# Changing a nanobody against a DUF1987 protein

The target was a DUF1987 domain-containing protein from a Bacteroidota bacterium: MKPLFLKESEVLPAISLNPEIHFFEIKGKSIASDGNLFYNQVLHWLEEYCQNPNNQTTFNFRLEFFNIYSSKMLLSIIYKLNNLKAAGHDVIINWYYKFDDDDMLEAGEDYAFMVDVPFIFIRESNLEDEVFSAIVND

The starting binder was this nanobody: QVQLVEYGGGSVQAGGYLRLSCVASGSTSGIRPMGWYRQAPGKERELVASISDERVTYYADSVKGRFTISRDNAKNTVYLQMNSLKPEDTAVYYCAALWVGDEEKIYWGQGTQVTVSS

A model of the two together, with the target as the first chain:
């Protein structure tokens, strides 16, 4: 199956979905008020992927923040992954959050409660270290 | 451009150990996952193990419990510790890196031979 790559913009995240190398990632900001064409590409790709998936899928959500519209589209993606798990495939969601972003952690925990797919919560400490180092040296 | 160079291949008897390393150079800031593939004669290339920049790992079923992938982001290096080697592990092992930025590219090393004799 061909990979899906959608470039990051100021209002929509980067998408990298590549079954051959077992890499599935949504990364960046999702603040568009109308991202239908963008998210529909992801959902259609996932529908096709689920017809002949890898035996194991690890899907990475690495979002800095997202709005209410995006929260609904993310839930749709998570439901497709839940259906993949329900069909008997091994599925894991990695949910990334910055060390001090309690809202992002809580959002991931809310999604995890709504589905049977296991979530792994990954705290991103490297961005804090870079920011702290720059402040100290100036 | 990214260049990948593999080290650590060789010959060993069954039950033995080898450690592969792969050093990335060039525009390495865009590298996301890195991994190891292998190709035995007359077979298709297969993914053995991969590791993300946040050290999230995947292993093929045939190597789970025997192989361990790890990564040193400061050195842009990925390692494959291969324990309890079997003759069926005999293959050319290739390092791969997925570069993600304005576009997506996969870079390959030249490969290193691993031979496991019975």
């Amino acid at each position: 199956m061909k990979p899906l790559f959608l470039k990051e913009s100021e209002v929509l995240p980067a998408i990298s979905l590549n079954p051959e190398i077992h890499f599935f990632e949504i990364k960046g900001k999702s603040i568009a008020s109308d991202g239908n064409l963008f998210y529909n590409q992801v959902l259609h790709w996932l529908e096709e992927y689920c017809q002949n998936p890898n035996n194991q899928t690890t899907f990475n959500f690495r979002l800095e923040f997202f709005n209410i519209y995006s929260s609904k589209m993310l839930l749709s993606i998570i439901y497709k992954l839940n259906n993949l798990k329900a069909a008997g495939h091994d599925v894991i969601i990695n949910w990334y959050y910055k060390f001090d972003d309690d809202d992002m952690l809580e959002a991931g925990e809310d999604y995890a409660f709504m589905v049977d797919v296991p979530f792994i919560f990954i705290r991103e400490s490297n961005l804090e270290d870079e920011v702290f180092s720059a402040i100290v040296n100036d | 451009q990214v260049q990948l160079v593999e080290y650590g291949g060789g010959s060993v008897q069954a039950g033995g150990y080898l450690r592969l390393s792969c050093v990335a150079s060039g525009s390495t800031s865009g590298i996301r996952p890195m991994g190891w593939y292998r190709q035995a004669p007359g077979k298709e290339r297969e993914l053995v193990a991969s590791i993300s920049d946040e050290r999230v790992t995947y292993y093929a079923d045939s190597v789970k419990g025997r192989f361990t992938i790890s990564r040193d982001n400061a050195k842009n290096t990925v390692y494959l510790q291969m324990n309890s080697l079997k003759p069926e592990d005999t293959a050319v092992y290739y390092c791969a890196a997925l570069w993600v930025g304005d576009e997506e590219k996969i870079y390959w090393g030249q490969g290193t031979q691993v031979t496991v004799s019975s």

Residues are numbered sequentially along each chain, without an antibody scheme. Every structure and binding effect here was computed, and none was measured.

The site lay across the target's strands and neighboring loops. It offered hydrophobic side chains in Phe5, Ile21 and Phe23, charges in Lys7, Glu25, Lys27 and Arg62, and another aromatic ring in Tyr96. The binder met it with all three CDR loops and part of its framework. Each mutant was built on, and compared with, the best design so far, called the baseline.

## p.Arg32Lys, p.Ser52Arg, p.Leu98Glu and p.Ile106Leu

This first mutant was predicted to bind far more weakly. In the baseline, binder Arg32 formed a salt bridge with target Glu25, Ser52 grazed target Tyr96, and Leu98 and Ile106 both lay against target Ile21. A charge at position 98 may have suited that hydrophobic patch poorly, but the mutant could not be placed reliably.

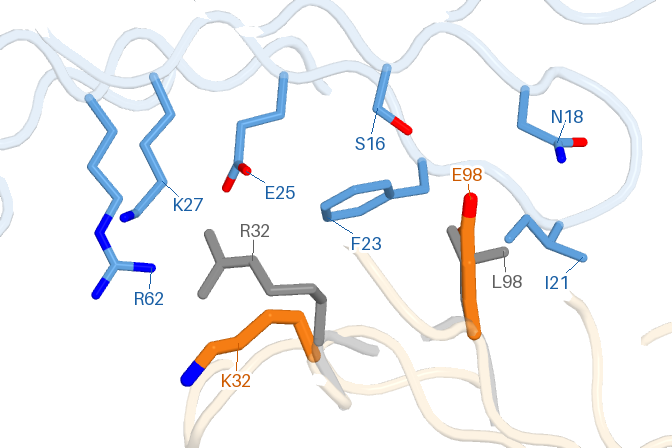
The changes p.Arg32Lys and p.Leu98Glu are overlaid on the baseline pose, with old side chains gray, new ones orange, and target residues including Ile21, Phe23 and Glu25 blue. Dashes in these pictures mark polar contacts in a single prediction; the description keeps to bonds found in a majority of the models.

## p.Pro33Ala, p.Glu54Asp, p.Val56Thr and p.Gly101Asp

Predicted affinity fell sharply with these changes. Binder Pro33 had rested on target Phe23, Glu54 had paired with target Arg62, Val56 had touched target Ile122, and Gly101 had skimmed target Phe5. Smaller side chains at 33 and 54 might have fallen short of their partners, though no dependable structure emerged to show it.

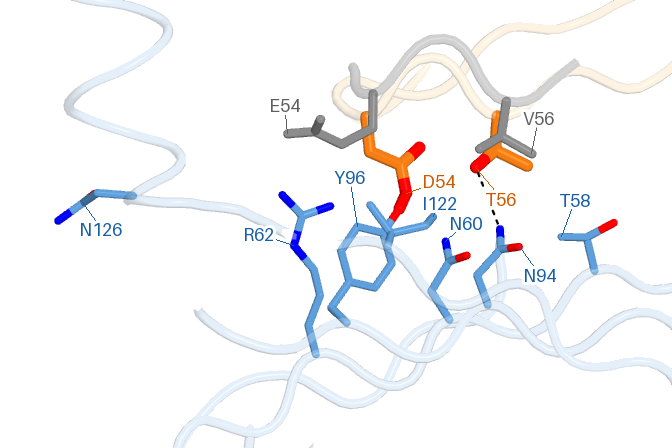
Target Arg62, Tyr96 and Ile122 are shown with p.Glu54Asp and p.Val56Thr.

## p.Asp53Glu, p.Gly101Met, p.Glu103Met and p.Glu104Thr

The calculation strongly disfavored this combination. Binder Asp53 had made a salt bridge to target Arg62, and Glu104 had hydrogen-bonded to target Ser16 and Asn18, while positions 101 and 103 only brushed target Phe5. Threonine may have been too short to keep those hydrogen bonds, but the mutant's pose was uncertain.

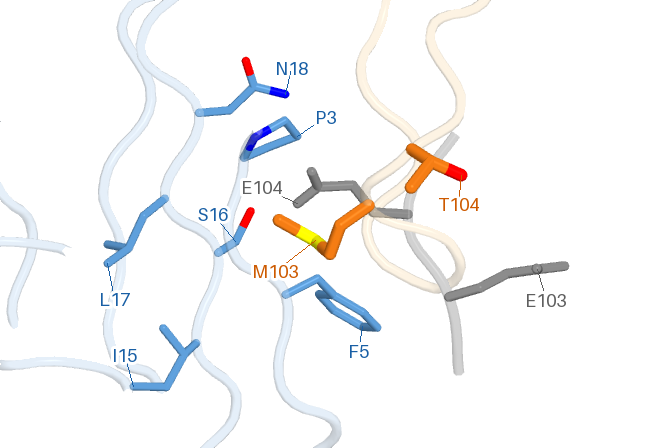
Overlaid on the baseline pose, p.Glu104Thr and p.Glu103Met appear with target Phe5, Ser16 and Asn18.

## p.Asp53Phe

On its own, p.Asp53Phe was predicted to bind much worse. A phenyl ring could not replace the salt bridge between this CDR2 aspartate and target Arg62. The model found no convincing arrangement, so the cost could have come from the lost charge, the added bulk, or both.

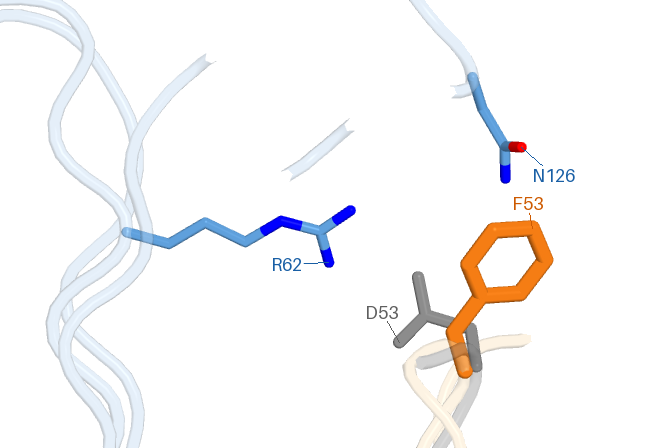
The change p.Asp53Phe is superimposed on the baseline pose with target Arg62 and Asn126.

## p.Leu98Met

With p.Leu98Met, predicted affinity fell. This CDR3 leucine had nestled against target Ile21 and Phe23. Methionine is also hydrophobic, but unbranched and more flexible, so shape probably mattered here. Its own contacts could not be established.

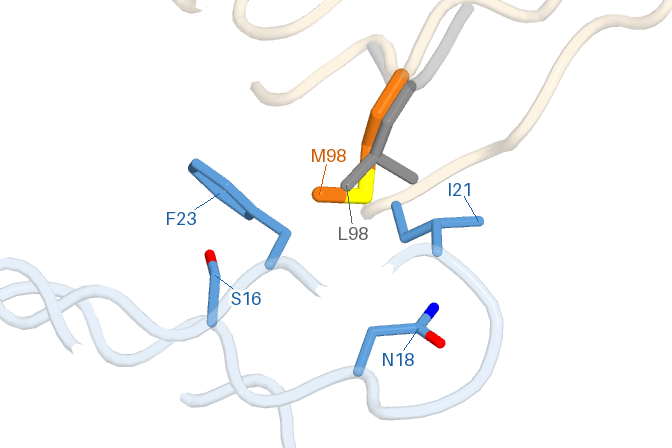
Target Ile21 and Phe23 are drawn around p.Leu98Met.

## p.Tyr58Asp, p.Val100His, p.Asp102Leu and p.Glu104Ile

Much weaker binding was predicted for this mutant. Binder Tyr58 had leaned on target Gln56, and Val100 on target Phe5. The two CDR3 acids had supplied a salt bridge to target Lys7 and hydrogen bonds to target Ser16 and Asn18, which hydrocarbon side chains cannot make. That loss was a plausible contributor, although the new interface remained unresolved.

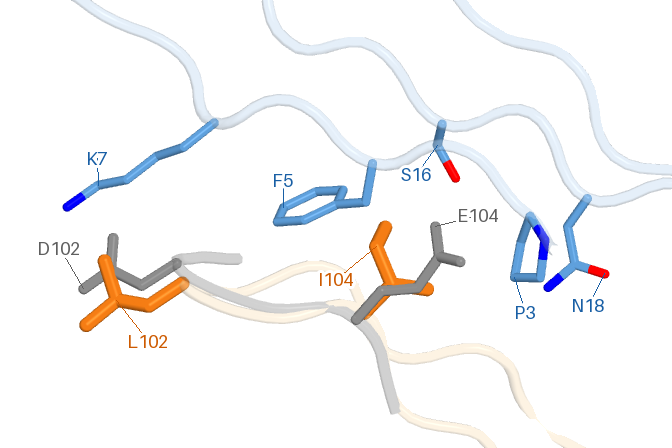
Laid onto the baseline pose, p.Glu104Ile and p.Asp102Leu are seen with target Phe5, Lys7, Ser16 and Asn18.

## p.Leu98Phe, p.Asp102Pro, p.Glu104Gln and p.Ile106Leu

These CDR3 changes were heavily disfavored by the calculation. They reshaped two side chains that had met target Ile21, removed the partner of target Lys7, and neutralized the acid beside target Ser16. Proline might also have bent the loop, but without a trustworthy pose the effects could not be separated.

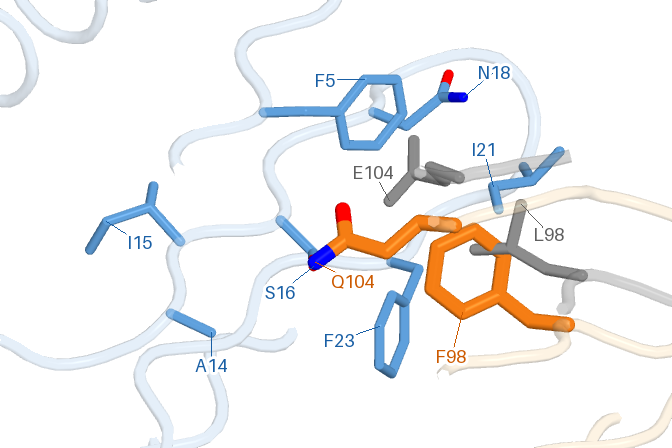
The changes p.Leu98Phe and p.Glu104Gln appear with target Phe5, Ser16, Asn18, Ile21 and Phe23.

## p.Arg32Glu

The charge reversal p.Arg32Glu was predicted to bind more weakly. In CDR1, arginine had paired with target Glu25 while sitting near the positive target residues Lys27 and Arg62. Glutamate instead paired with Lys27 and touched target Phe23, but it lay close to negative Glu25. Apparently the new contacts did not make up for turning that attraction into repulsion.

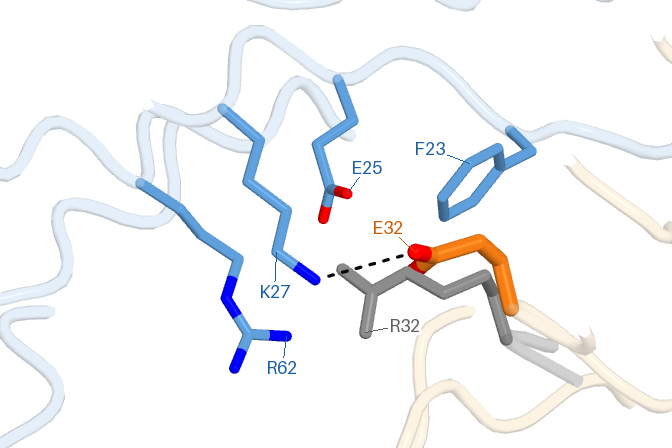
Target Phe23, Glu25, Lys27 and Arg62 are shown around p.Arg32Glu.

## p.Asp53Leu, p.Val56Phe, p.Tyr58His and p.Gly101Tyr

Here predicted affinity dropped steeply. The binder lost the Asp53 charge facing target Arg62, altered the ring beside target Gln56, and gained bulk where it had met target Ile122 and Phe5. Lost pairing and crowding were both possible causes, but no reliable complex was obtained.

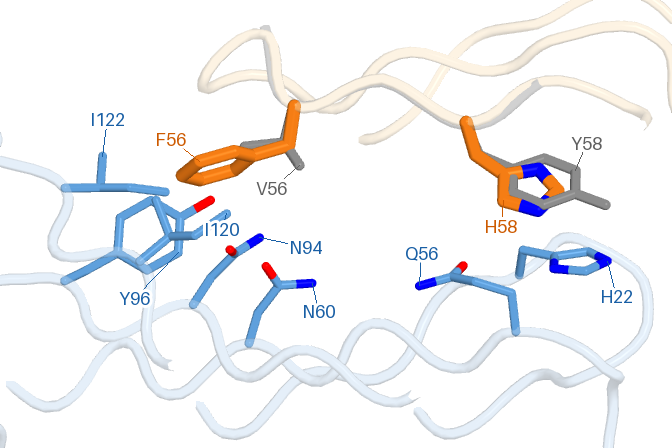
On the baseline pose, p.Val56Phe and p.Tyr58His are displayed with target His22, Gln56, Tyr96 and Ile122.

## p.Val100Thr

Predicted affinity was essentially unchanged by p.Val100Thr, and the change was not kept. The CDR3 valine had touched target Phe5, whereas threonine, similar in size but more polar, made no lasting contact with the target. The valine contact therefore seemed to contribute little.

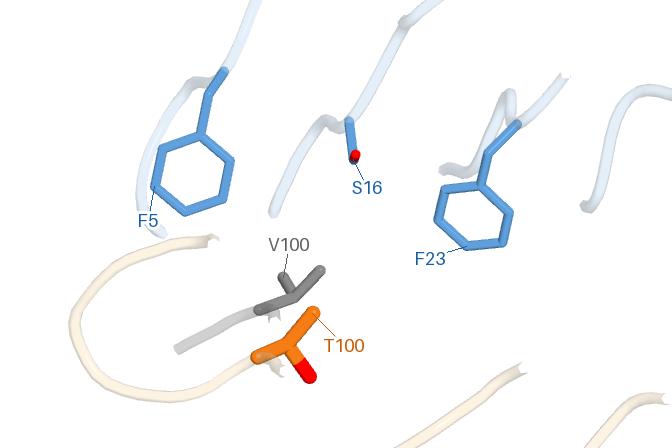
The change p.Val100Thr is drawn with target Phe5, Ser16 and Phe23.

## p.Ser52Thr, p.Glu54Leu, p.Val56Thr and p.Ile106Met

This mutant was predicted to bind far more tightly, and it replaced the starting design as the baseline. In CDR2, Ser52 had only grazed target Tyr96, whereas Thr52, with its extra methyl group, met target Phe23. Leu54 gave up the salt bridge to target Arg62 but stayed against both Arg62 and Tyr96, and it removed a negative charge near target Glu124. Thr56 exchanged contact with target Ile122 for a hydrogen bond to Tyr96.

In CDR3, Met106 kept the contact with target Ile21. Elsewhere, binder Pro33 and Leu47 reached Ile21 as Leu98 left it, and binder Tyr37 met target Glu20. Less repulsion and a closer fit could explain the gain, but no change was tested alone, and p.Val56Thr had also appeared in a strongly disfavored mutant.

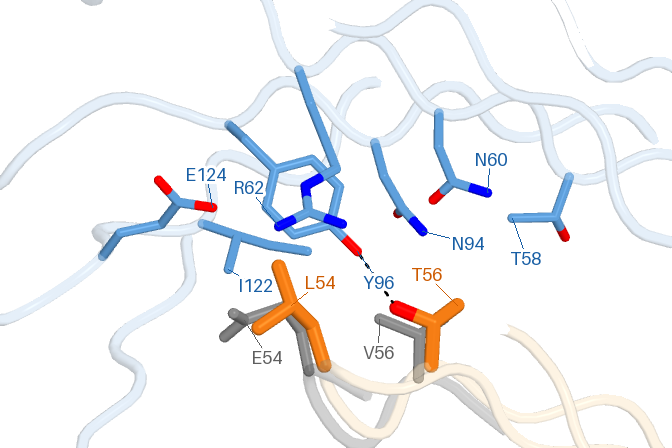
Target Arg62, Tyr96, Ile122 and Glu124 are shown with p.Glu54Leu and p.Val56Thr.

## p.Val100Ile

Predicted affinity rose with p.Val100Ile, which was carried into the baseline. Valine had reached only target Phe5, while isoleucine, one carbon larger, spanned target Phe5 and Phe23. Binder Leu98 also gained contact with target Asn18, and binder Arg32 lost one with Phe23. Since threonine had made little difference here, the benefit probably came from extra hydrophobic reach between the two rings.

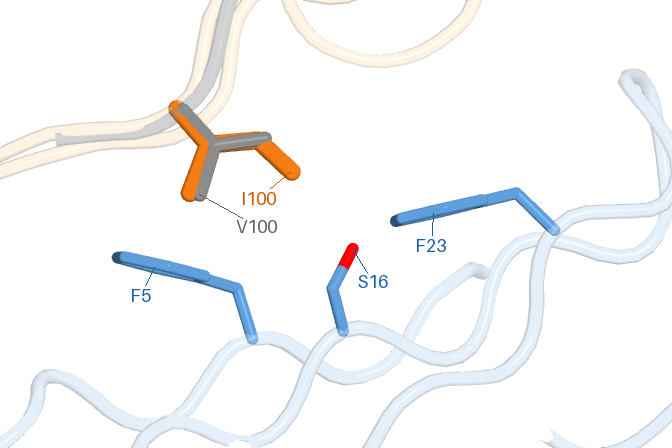
The change p.Val100Ile appears with target Phe5, Ser16 and Phe23.

## p.Arg32Tyr, p.Ser50Gln, p.Leu54Phe and p.Tyr58Lys

Against the updated baseline, this mutant was predicted to bind far worse. Binder Arg32 had paired with target Glu25, and the small Ser50 had hydrogen-bonded to the backbone of target Ile21. Leu54 had lain against target Arg62 and Tyr96, and Tyr58 against target His22 and Gln56. Losing the salt bridge or crowding the backbone might have hurt, but the model settled on no clear placement.

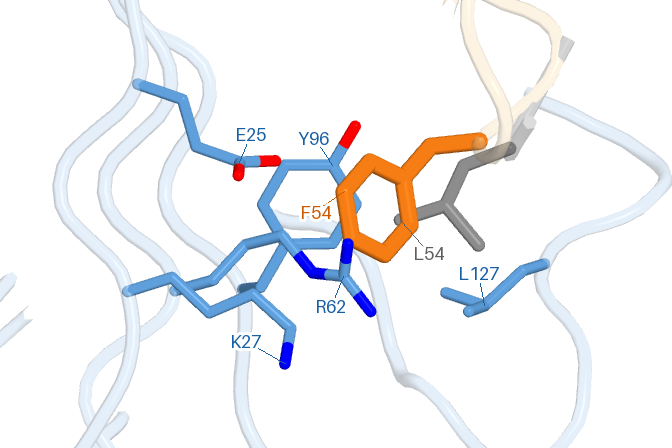
Superimposed on the baseline pose, p.Leu54Phe is shown with target Arg62 and Tyr96.

## p.Pro33Glu, p.Asp53Lys, p.Tyr58Phe and p.Glu104Asp

A large fall in predicted affinity followed these changes. They put an acid where binder Pro33 had covered target Ile21 and Phe23, and a positive charge where Asp53 had paired with target Arg62. Both looked chemically costly. With the binding geometry undetermined, however, the lost hydroxyl at 58 and the shorter acid at 104 could not be ruled out.

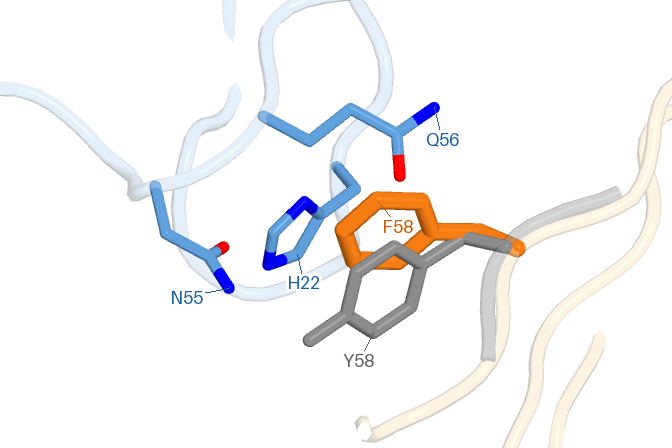
The change p.Tyr58Phe is laid onto the baseline pose with target His22, Asn55 and Gln56.

## p.Arg32Tyr, p.Thr56Lys, p.Leu98Asp and p.Glu103Ile

This set was strongly disfavored by the calculation. It replaced the binder's salt-bridge partner for target Glu25 and its hydrogen-bond partner for target Tyr96. Binder Leu98, which had touched target Asn18, became charged, while Glu103 had hardly contacted target Phe5. Disrupted polar pairing was one possible explanation, though the new contacts were unknown.

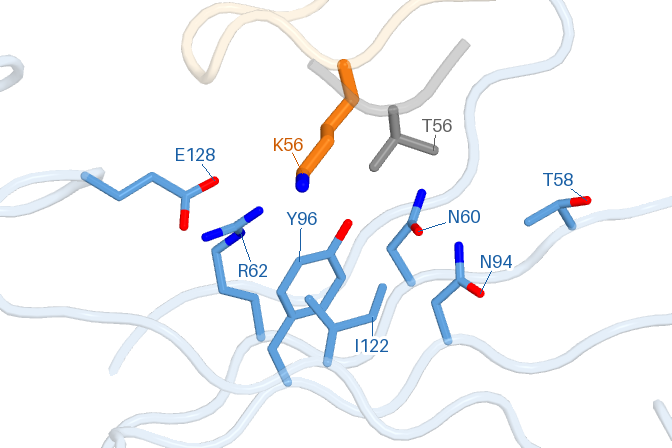
Target Asn60, Arg62, Asn94 and Tyr96 are drawn with p.Thr56Lys.

## p.Arg55Asp

The calculation neither favored nor disfavored p.Arg55Asp, so the baseline kept its arginine. Neither side chain at this CDR2 position held a steady contact with the target, which probably explained why reversing the charge was tolerated. Binder Leu98 lost its contact with target Asn18 at no evident cost.

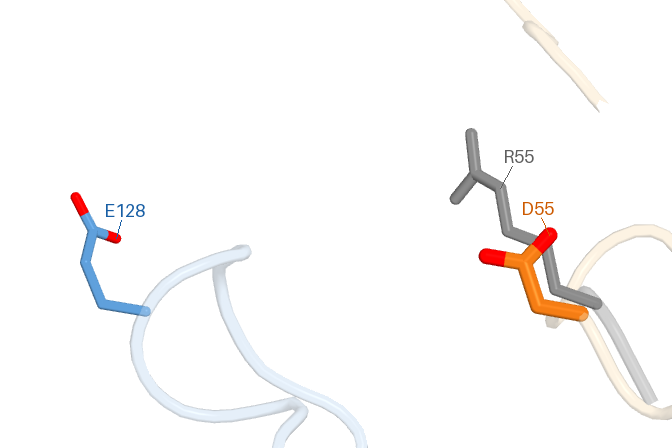
The change p.Arg55Asp is shown with target Glu128.

## The final design and what the target wanted

The best design carried p.Ser52Thr, p.Glu54Leu, p.Val56Thr, p.Val100Ile and p.Ile106Met. Its interface was modelled with confidence, and it was predicted to bind far better than the starting nanobody.

Its sequence was: QVQLVEYGGGSVQAGGYLRLSCVASGSTSGIRPMGWYRQAPGKERELVASITDLRTTYYADSVKGRFTISRDNAKNTVYLQMNSLKPEDTAVYYCAALWIGDEEKMYWGQGTQVTVSS

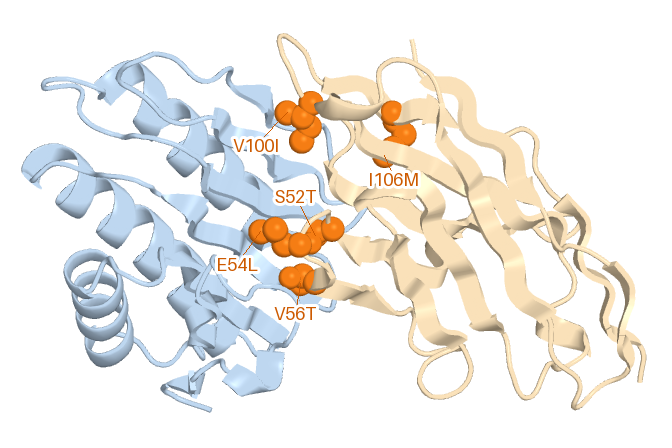
The whole final complex is shown with the target pale blue, the binder pale orange, and side chains that differ from the start as orange spheres.

The predictions favored hydrophobic cover over target Phe5, Ile21 and Phe23, supplied by binder Pro33, Leu47, Ile100 and Met106, with the clearest evidence for isoleucine at 100. In CDR2, they favored threonine at 52 against target Phe23, leucine at 54 against target Arg62 and Tyr96, and threonine at 56 hydrogen-bonding to Tyr96, though only as a group with Met106.

Around that core, single changes supported keeping binder Arg32 opposite target Glu25, Asp53 opposite target Arg62, and leucine at 98. The favored designs also kept binder Ser50 at the target backbone, Tyr58 beside target Gln56, Asp102 facing target Lys7 and Glu104 facing target Ser16, although these were never changed alone. The predictions argued against an acid at 32, an aromatic ring at 53, methionine at 98 and, less certainly, new charges over the hydrophobic patch.